# Side-chain replacements in a nanobody designed against a CcdB family protein

The target was a CcdB family protein from an unclassified Nitrospirillum.

Target sequence: MAQLDLYCLPRRPGFILEVQANLLIGLSTAAVVPLLPQQADLRILERLNPVFNIDGIVHVMLTQSIATVPRKELGPPVSSLNSQHYFDVINALDMLISGS

Starting nanobody, numbered sequentially along the chain: QVQLVESGGGSVQAGGSLRLSCVASGDTLSGYDVGWFRQAPGKEREGVAALYAYSGKTYYADSVKGRFTVSLDNAKNTVYLQMNSLKPEDTALYYCAAKEAIRRGSVYYATWDYWGQGTQVTVSA

Folding the sequences together gives this model.
């Protein structure tokens, strides 16, 4: 279990991205953000909603839909987001939290 | 549109320092997010440090925080990576990268489009 791990969404396409800092992985909860396949009607706010190619499909990080979940409910990760995207994830979280 | 050329790599003993430079041509970097990435043999390329154009925010991989500093000299159109307290684990091919900070259509692409050739850093114990 690590920051940038991907979990399947139940019964729909897309992923749950773990954004919890690795230092805090021992907490019983995890901060997560949905990654959904891009669709024409999905509203995207520039820095807040970066897009990533995952297995050939473009996904939108819906940072404004951040949530906490009990870690026990996540199950095993199915993959992880490539670590070269770490900074864009953190930049989006900064936009959400601080507006800058 | 922008071409990036890294320099400043080399061999150094653990605890030493190096400064990497990335000179840009063809466009000014002031409108670009800029960053440093590295790849060790047999490993995936990873982000090391980044500087985001409009916020001015800098980010660092946890493994380099407090030791590495990214900066941009607009007058020289050059991105630097100051690497202090180097460890053998820092041995890798280091790449400079850039992406336009301006939105393309209604989507902010998190794709680093422009890459240099890489400069080797080797840290001996």
């Amino acid at each position: 279990m690590a920051q940038l791990d991907l979990y399947c969404l139940p019964r729909r396409p897309g992923f749950i991205l773990e954004v919890q800092a690795n230092l805090l992985i021992g907490l019983s909860t995890a901060a997560v953000v949905p990654l959904l396949p891009q669709q024409a009607d999905l509203r995207i706010l520039e820095r807040l909603n970066p897009v990533f190619n995952i297995d050939g499909i473009v996904h939108v990080m819906l940072t404004q839909s951040i949530a906490t979940v009990p870690r026990k409910e996540l199950g095993p990760p199915v993959s992880s987001l490539n670590s070269q995207h770490y900074f864009d994830v953190i930049n989006a979280l900064d936009m959400l939290i601080s507006g800058s | 549109q922008v071409q990036l050329v890294e320099s400043g790599g080399g061999s150094v003993q653990a605890g030493g320092s190096l400064r990497l430079s990335c000179v840009a041509s063809g466009d000014t970097l002031s409108g670009y997010d800029v960053g440093w990435f590295r790849q060790a043999p047999g490993k995936e390329r990873e982000g090391v440090a980044a500087l985001y154009a409009y916020s001015g925010k800098t980010y660092y991989a946890d493994s380099v925080k407090g030791r590495f500093t990214v900066s941009l000299d607009n007058a020289k159109n050059t991105v630097y990576l100051q690497m202090n307290s180097l460890k053998p684990e820092d041995t890798a091919l280091y790449y400079c990268a850039a992406k336009e900070a301006i939105r393309r259509g209604s989507v902010y692409y998190a794709t680093w489009d422009y890459w240099g050739q890489g400069t080797q850093v080797t840290v001996s114990a």

All structures and outcomes described here were computed, and none was measured in an experiment.

1. At a first look, A110Y seemed neutral for predicted binding. The binder's A110, in CDR3, had rested against the target's F52 and D88, whereas the tyrosine found no lasting partner. Binder Y108 also lost touch with target E46 and R47, while binder Y52 gained a hydrogen bond to the backbone of target F87. These changes may have offset one another. The starting nanobody remained the best design so far.

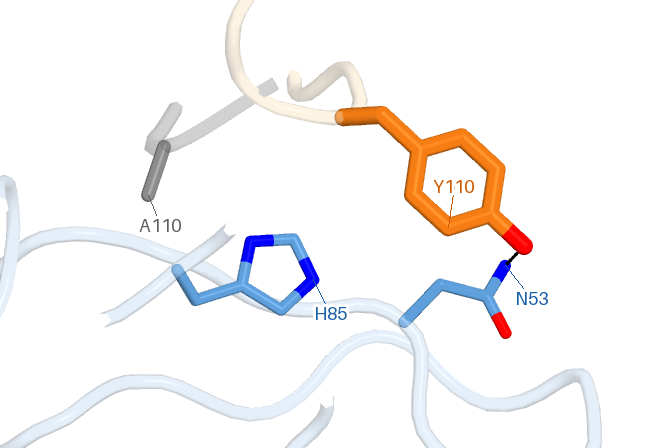
A110Y near target N53 and H85, with the old binder laid onto the new pose, the old side chain gray, the new one orange and target residues blue. In every panel, a dashed line is a polar contact in that particular model; the text follows the consensus of the predictions, so the two can differ.

2. In terms of predicted binding, K57L/S106T made the binder inferior to the best design so far. The binder's K57, in CDR2, had formed a salt bridge with target D94 and lain against target S100, while its S106, in CDR3, only grazed target I44. Leucine cannot pair with a carboxylate, which suggests a cause, but the candidate could not be placed reliably and the replacements were not separated. Neither was kept.

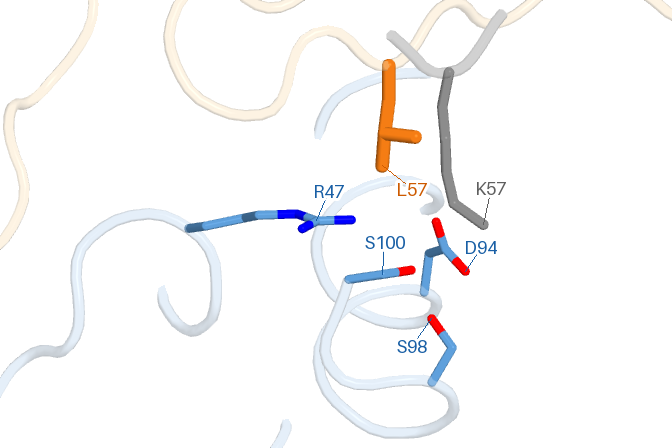
K57L with target R47, D94, S98 and S100.

3. Relative to the best design so far, Y52F/T111E strengthened the modelled association with the target. At binder position 52, in CDR2, losing the hydroxyl removed hydrogen bonding to target D88, but the ring stayed against target F87 and N91. In CDR3, T111 had lacked a stable partner, whereas the longer glutamate hydrogen-bonded to the backbone of target N53. Hydrogen bonds also appeared from binder K57 to target S100 and from binder Y108 to target D88. Both replacements were carried forward, their separate contributions unknown.

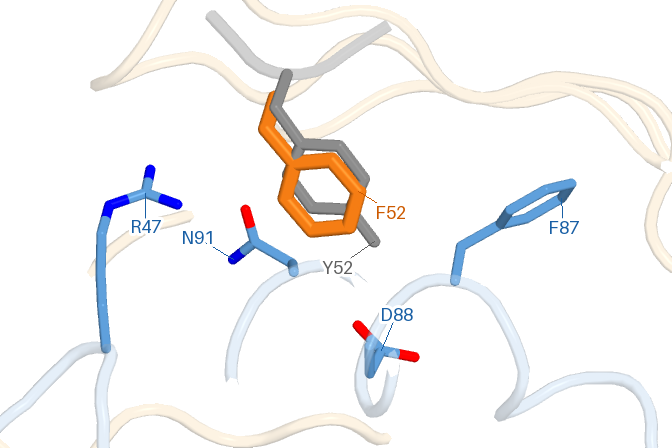
Y52F with target R47, F87, D88 and N91.

4. Per the model, binding after R104P moved sharply downward from the best design so far. The binder's R104, in CDR3, had held no steady contact with the target, and the candidate had no dependable pose, so contacts did not explain the drop. Proline restricts the backbone and removes its amide hydrogen, which may have distorted the loop here. Arginine stayed.

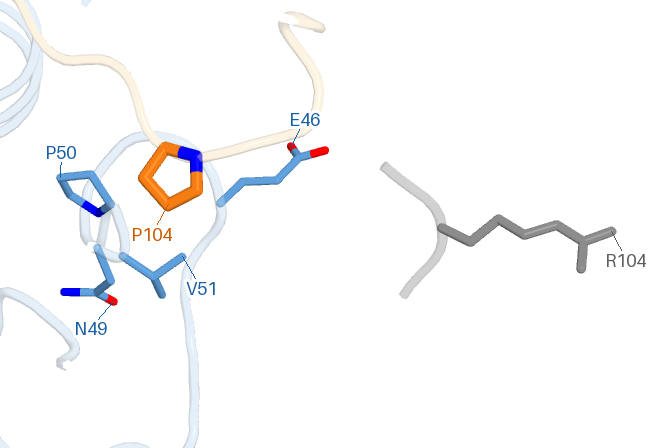
R104P laid onto the earlier design's pose, with target E46, N49, P50 and V51.

5. Once K57I/V107A was introduced, the nanobody became a weaker binder in the prediction. Isoleucine could not reproduce binder K57's salt bridge to target D94 or its hydrogen bonds to target S98 and S100. In CDR3, alanine offered less nonpolar surface where V107 had met target V51. Either loss could have mattered, and the new arrangement was too uncertain to interpret. The pair was dropped.

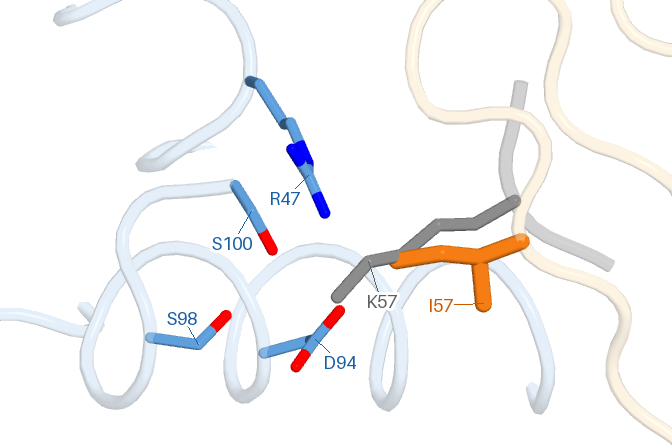
K57I with target R47, D94, S98 and S100.

6. All told, the E111D candidate was predicted to bind far more weakly than the best design so far. The binder's E111 had hydrogen-bonded to the backbone of target N53. Aspartate keeps the charge but is a methylene shorter, so it may have been unable to reach, although no trustworthy pose was available to confirm this. Glutamate was retained.

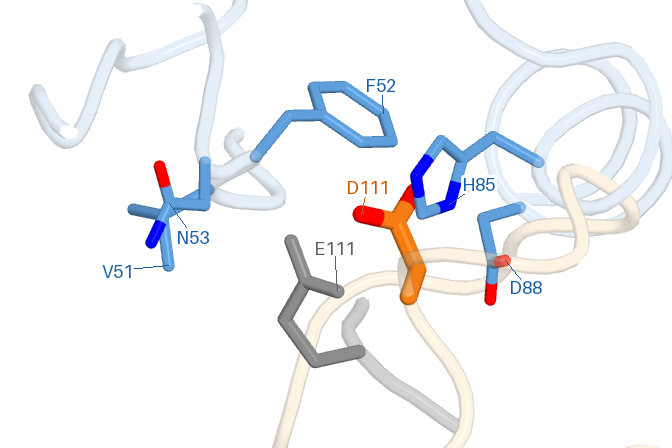
E111D laid onto the earlier design's pose, with target V51, F52, N53 and H85.

7. On a quick reading, W112Y seemed to hurt predicted binding badly. The binder's W112, in CDR3, had donated a hydrogen bond to target D88. Tyrosine can also donate one, but from a different position on a smaller ring system, so the geometry of the indole probably mattered. The candidate settled into no convincing pose and was set aside.

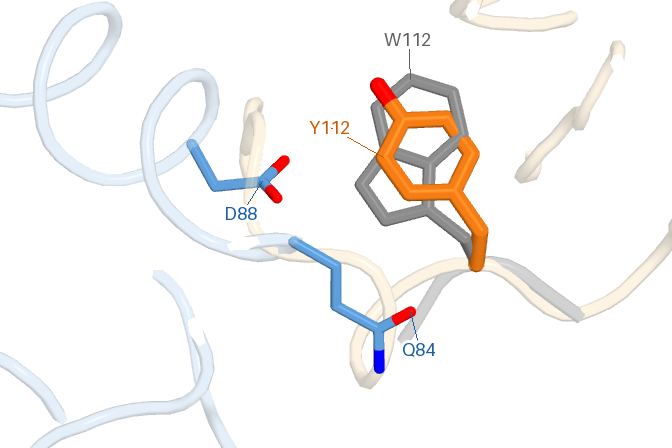
W112Y laid onto the earlier design's pose, with target Q84 and D88.

8. As for binding the target, F52L was predicted to leave the binder far inferior to the best design so far. The binder's F52 had lain against target F87 and N91. Leucine is hydrophobic too, but lacks the broad, flat face that may suit this patch. Its own contacts could not be assigned with confidence, and phenylalanine stayed.

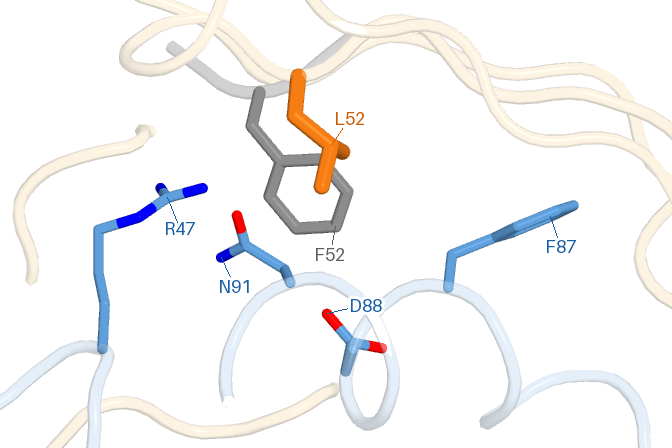
Binder F52L with target R47, F87, D88 and N91.

9. Compared with the best design so far, A53L/A110G weakened the computed association. The binder's A53, in CDR2, had no persistent contact. Its A110 had touched target F52 and D88 and made backbone hydrogen bonds to target V51 and H85. Glycine removes the methyl group and may have loosened that backbone, but the added bulk of leucine could also have been responsible. No clear pose emerged, and both replacements were discarded.

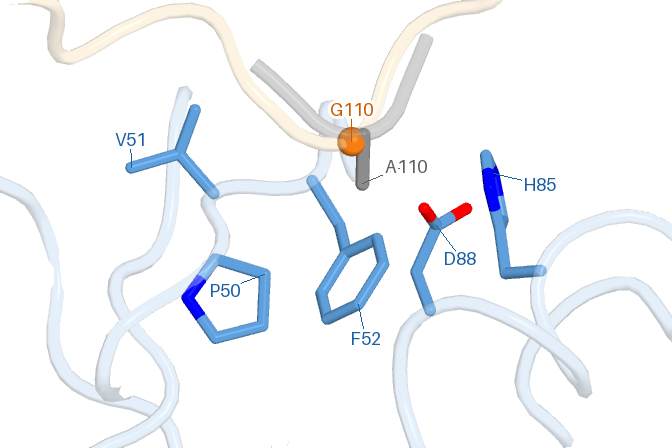
A110G with target P50, V51, F52, H85 and D88.

10. According to the model, binding after F52N moved downward from the best design so far. A small polar amide took the place of the binder ring that had covered target F87 and N91, and the candidate's placement became uncertain. As with leucine, losing the aromatic surface was a plausible cause, though contacts did not reveal why asparagine cost less. It was not kept.

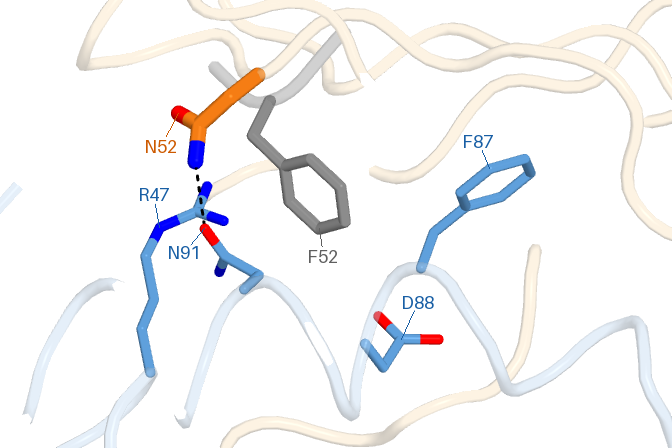
Binder F52N with target R47, F87, D88 and N91.

11. With I102P in place, the nanobody became a much tighter binder in the prediction. The binder's I102, in CDR3, had leaned on target E46, whereas proline made no regular contact. Elsewhere, binder F52 came against target D88 and binder Y108 gained a hydrogen bond to target N91, although binder D33 now lay near the like charge of target D88. Proline may have helped indirectly, by holding the loop in a shape suited to the target. This candidate became the best design so far.

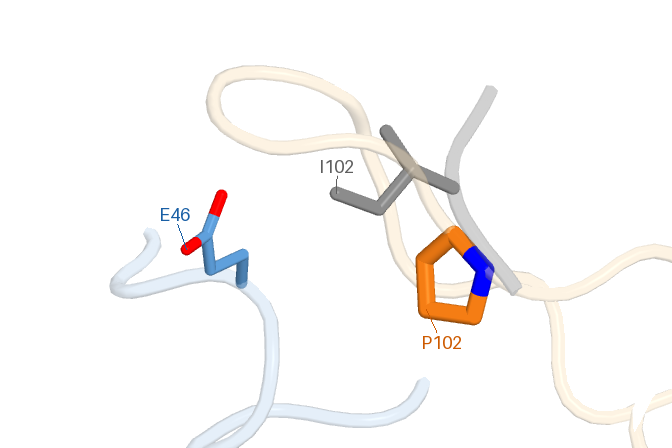
I102P with target E46.

12. Overall, the A50M candidate was expected to bind far more weakly than the best design so far. At this CDR2 position, methionine touched target F87 just as alanine had. However, binder F52 lost its contact with target D88, and the hydrogen bonds from binder K57 to target S100 and binder Y108 to target N91 disappeared. The longer side chain probably pushed its neighbours out of position. Alanine was retained.

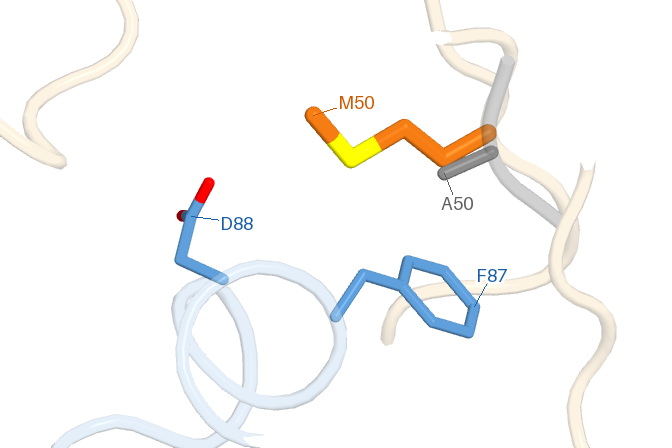
A50M with target F87 and D88.

13. At first glance, S55N seemed very harmful to predicted binding. The binder's S55, in CDR2, had brushed target R47 and S100, and asparagine brushed only the latter. Binder Y54 gained contact with target R47, but binder F52 parted from target D88 and binder Y108 lost its hydrogen bond to target N91. The faint contacts of position 55 hardly explained so large a drop, which may have come from these wider shifts. The replacement was dropped.

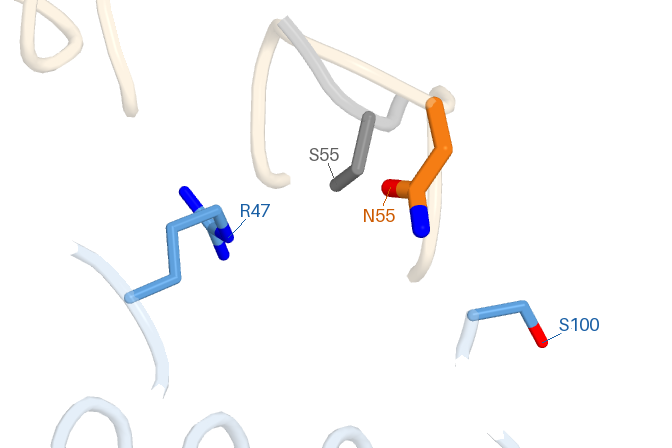
S55N with target R47 and S100.

14. In terms of modelled binding, G105R made the binder far inferior to the best design so far. The binder's G105, in CDR3, had only skimmed target E46, and the candidate gave no reliable contacts for comparison. Glycine fits tight spaces and allows unusual backbone angles, and a bulky arginine may have forfeited either advantage. Glycine stayed.

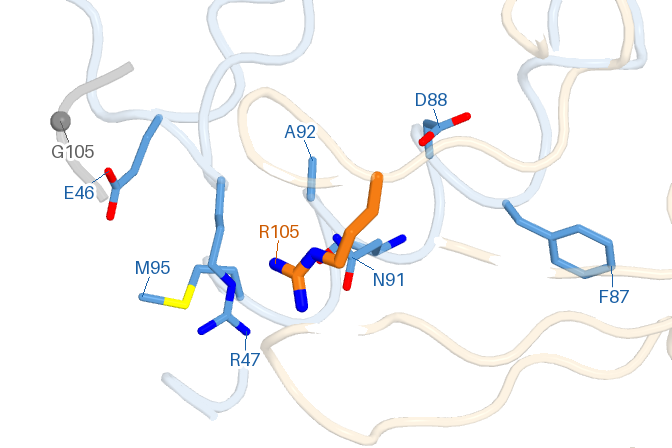
G105R laid onto the earlier design's pose, with target E46, R47, F87, D88 and N91.

15. Relative to the best design so far, Y108M greatly weakened the predicted association. The binder's Y108, in CDR3, had nestled against target E46, R47, P50 and D88 and hydrogen-bonded to target D88 and N91. Methionine kept only the contacts with target R47 and P50 and the backbone pairing with target V51. Binder W112 also lost its hydrogen bonding to target Q84. The site apparently called for a polar tip as well as nonpolar bulk, and tyrosine was retained.

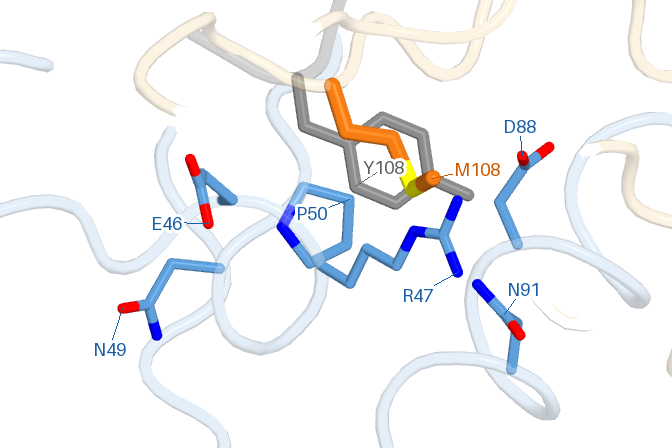
Y108M with target E46, R47, P50, D88 and N91.

16. Per the model, binding after A110V fell steeply from the best design so far. Valine kept the backbone pairing with target V51 and touched target P50, V51 and H85 in addition to F52 and D88. Yet its backbone hydrogen bond to target H85 was gone, as were those from binder K57, E111 and the W112 backbone to target S100, N53 and Q84, respectively. Because tyrosine had been tolerated here in the starting design, branching close to the backbone was a likelier cause than size alone. Alanine stayed.

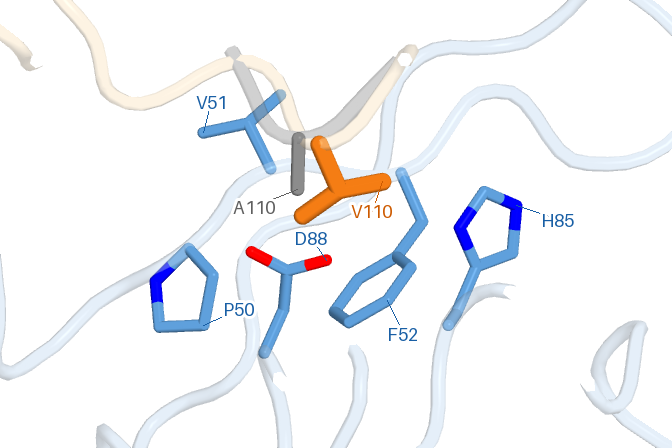
A110V with target P50, V51, F52, H85 and D88.

17. Once Y108E was introduced, the nanobody was predicted to be a far weaker binder. Glutamate lacks the ring that had rested on target R47 and P50, and it would bring a negative charge to a site bordered by target E46 and D88. Lost packing and repulsion were both plausible, although the candidate's position on the target was unresolved. It was set aside.

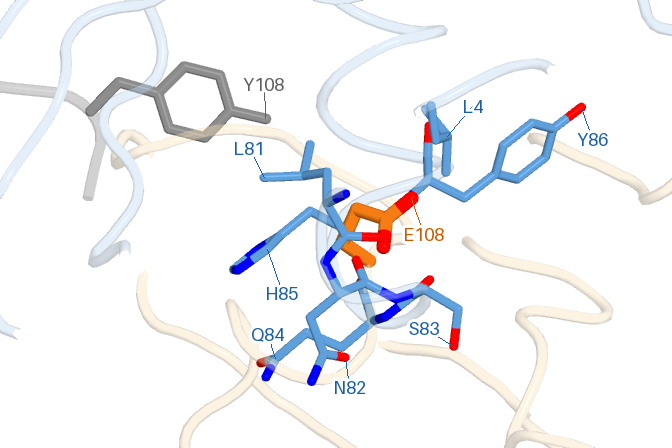
Y108E laid onto the earlier design's pose, with target N82, S83, Q84, H85 and Y86.

18. All told, the E111W candidate bound far more weakly in the model than the best design so far. Tryptophan spread over target V51, F52 and N53 but gave up glutamate's hydrogen bond to the target N53 backbone. Binder E44 gained a hydrogen bond to target N82, while binder R45 lost its backbone bond to target S83 and binder F52 left target D88. The added surface apparently could not make up for the lost interactions, and glutamate was kept.

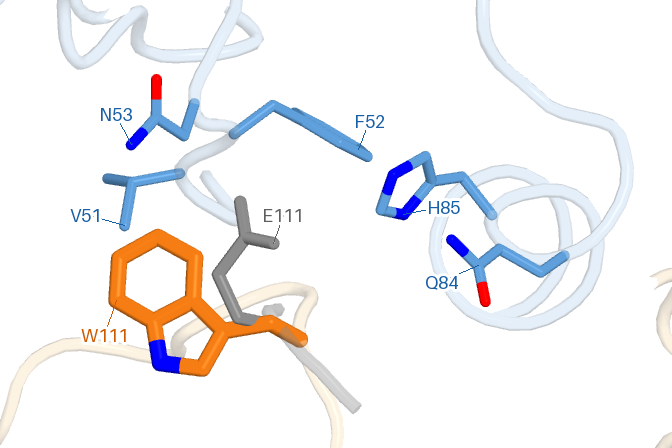
E111W with target V51, F52, N53, Q84 and H85.

19. On a quick pass, S55W seemed to help predicted binding. Where the binder's serine had scarcely reached target R47 and S100, tryptophan lay against that arginine, a residue that often pairs well with aromatic rings. Neighbouring binder Y54 gained packing and a hydrogen bond with target E46, and binder D33 no longer sat close to the like-charged target D88. These gains probably outweighed the loss of a hydrogen bond from binder K57 to target S100. The replacement was kept.

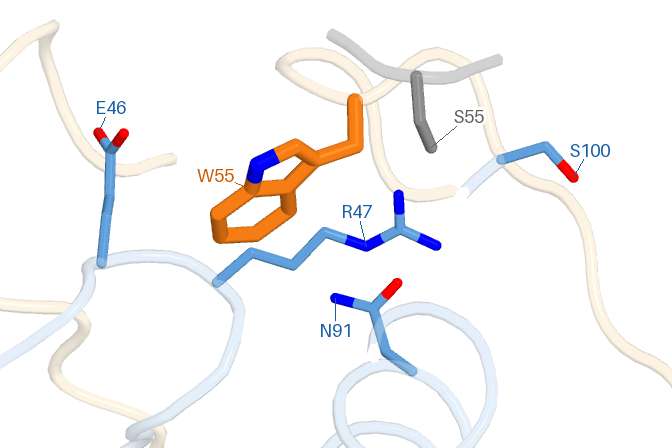
S55W with target E46, R47, N91 and S100.

The best design overall carried Y52F/S55W/I102P/T111E. It was predicted to bind far better than the starting nanobody, and its interface was modelled with confidence.

Final sequence: QVQLVESGGGSVQAGGSLRLSCVASGDTLSGYDVGWFRQAPGKEREGVAALFAYWGKTYYADSVKGRFTVSLDNAKNTVYLQMNSLKPEDTALYYCAAKEAPRRGSVYYAEWDYWGQGTQVTVSA

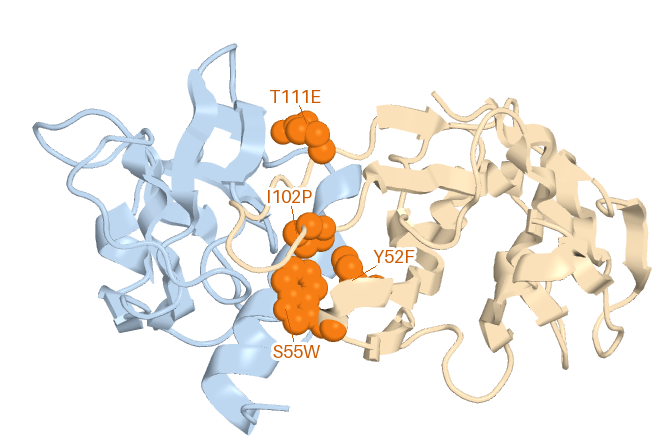
The whole final complex, with the target pale blue, the binder pale orange and the side chains that differ from the start as orange spheres.

Taken together, the predictions favored a binder that covered both the target's helix from S83 to D94 and its loop and strand from E46 to N53. In CDR2 they preferred a small A50 and an aromatic ring at binder position 52 against target F87, along with tryptophan at 55 against target R47. Binder K57 supplied a positive charge for target D94, though it was only ever replaced alongside another residue. Binder Y59 on the helix, K99 paired with target D88, and framework residues F37, R45 and W115 near target N82 to Q84 also formed part of the interface but were never varied.

In CDR3, the predictions favored backbone pairing of binder positions 108 and 110 with target V51, supported by precisely placed polar groups: tyrosine at 108 for target D88 and N91, glutamate at 111 for the target N53 backbone, and tryptophan at 112 for target D88 and Q84. Proline at binder position 102 and glycine at 105 were preferred, probably for the shape they gave the loop.

The predictions argued against giving the binder proline at 104, methionine at 50, valine at 110 or asparagine at 55, and against removing the ring at 52 or 108. Even the conservative E111D and W112Y were strongly disfavored, and larger side chains at 110 and 111 fared poorly when their extra contact came at the expense of the hydrogen bond to the target's N53 backbone.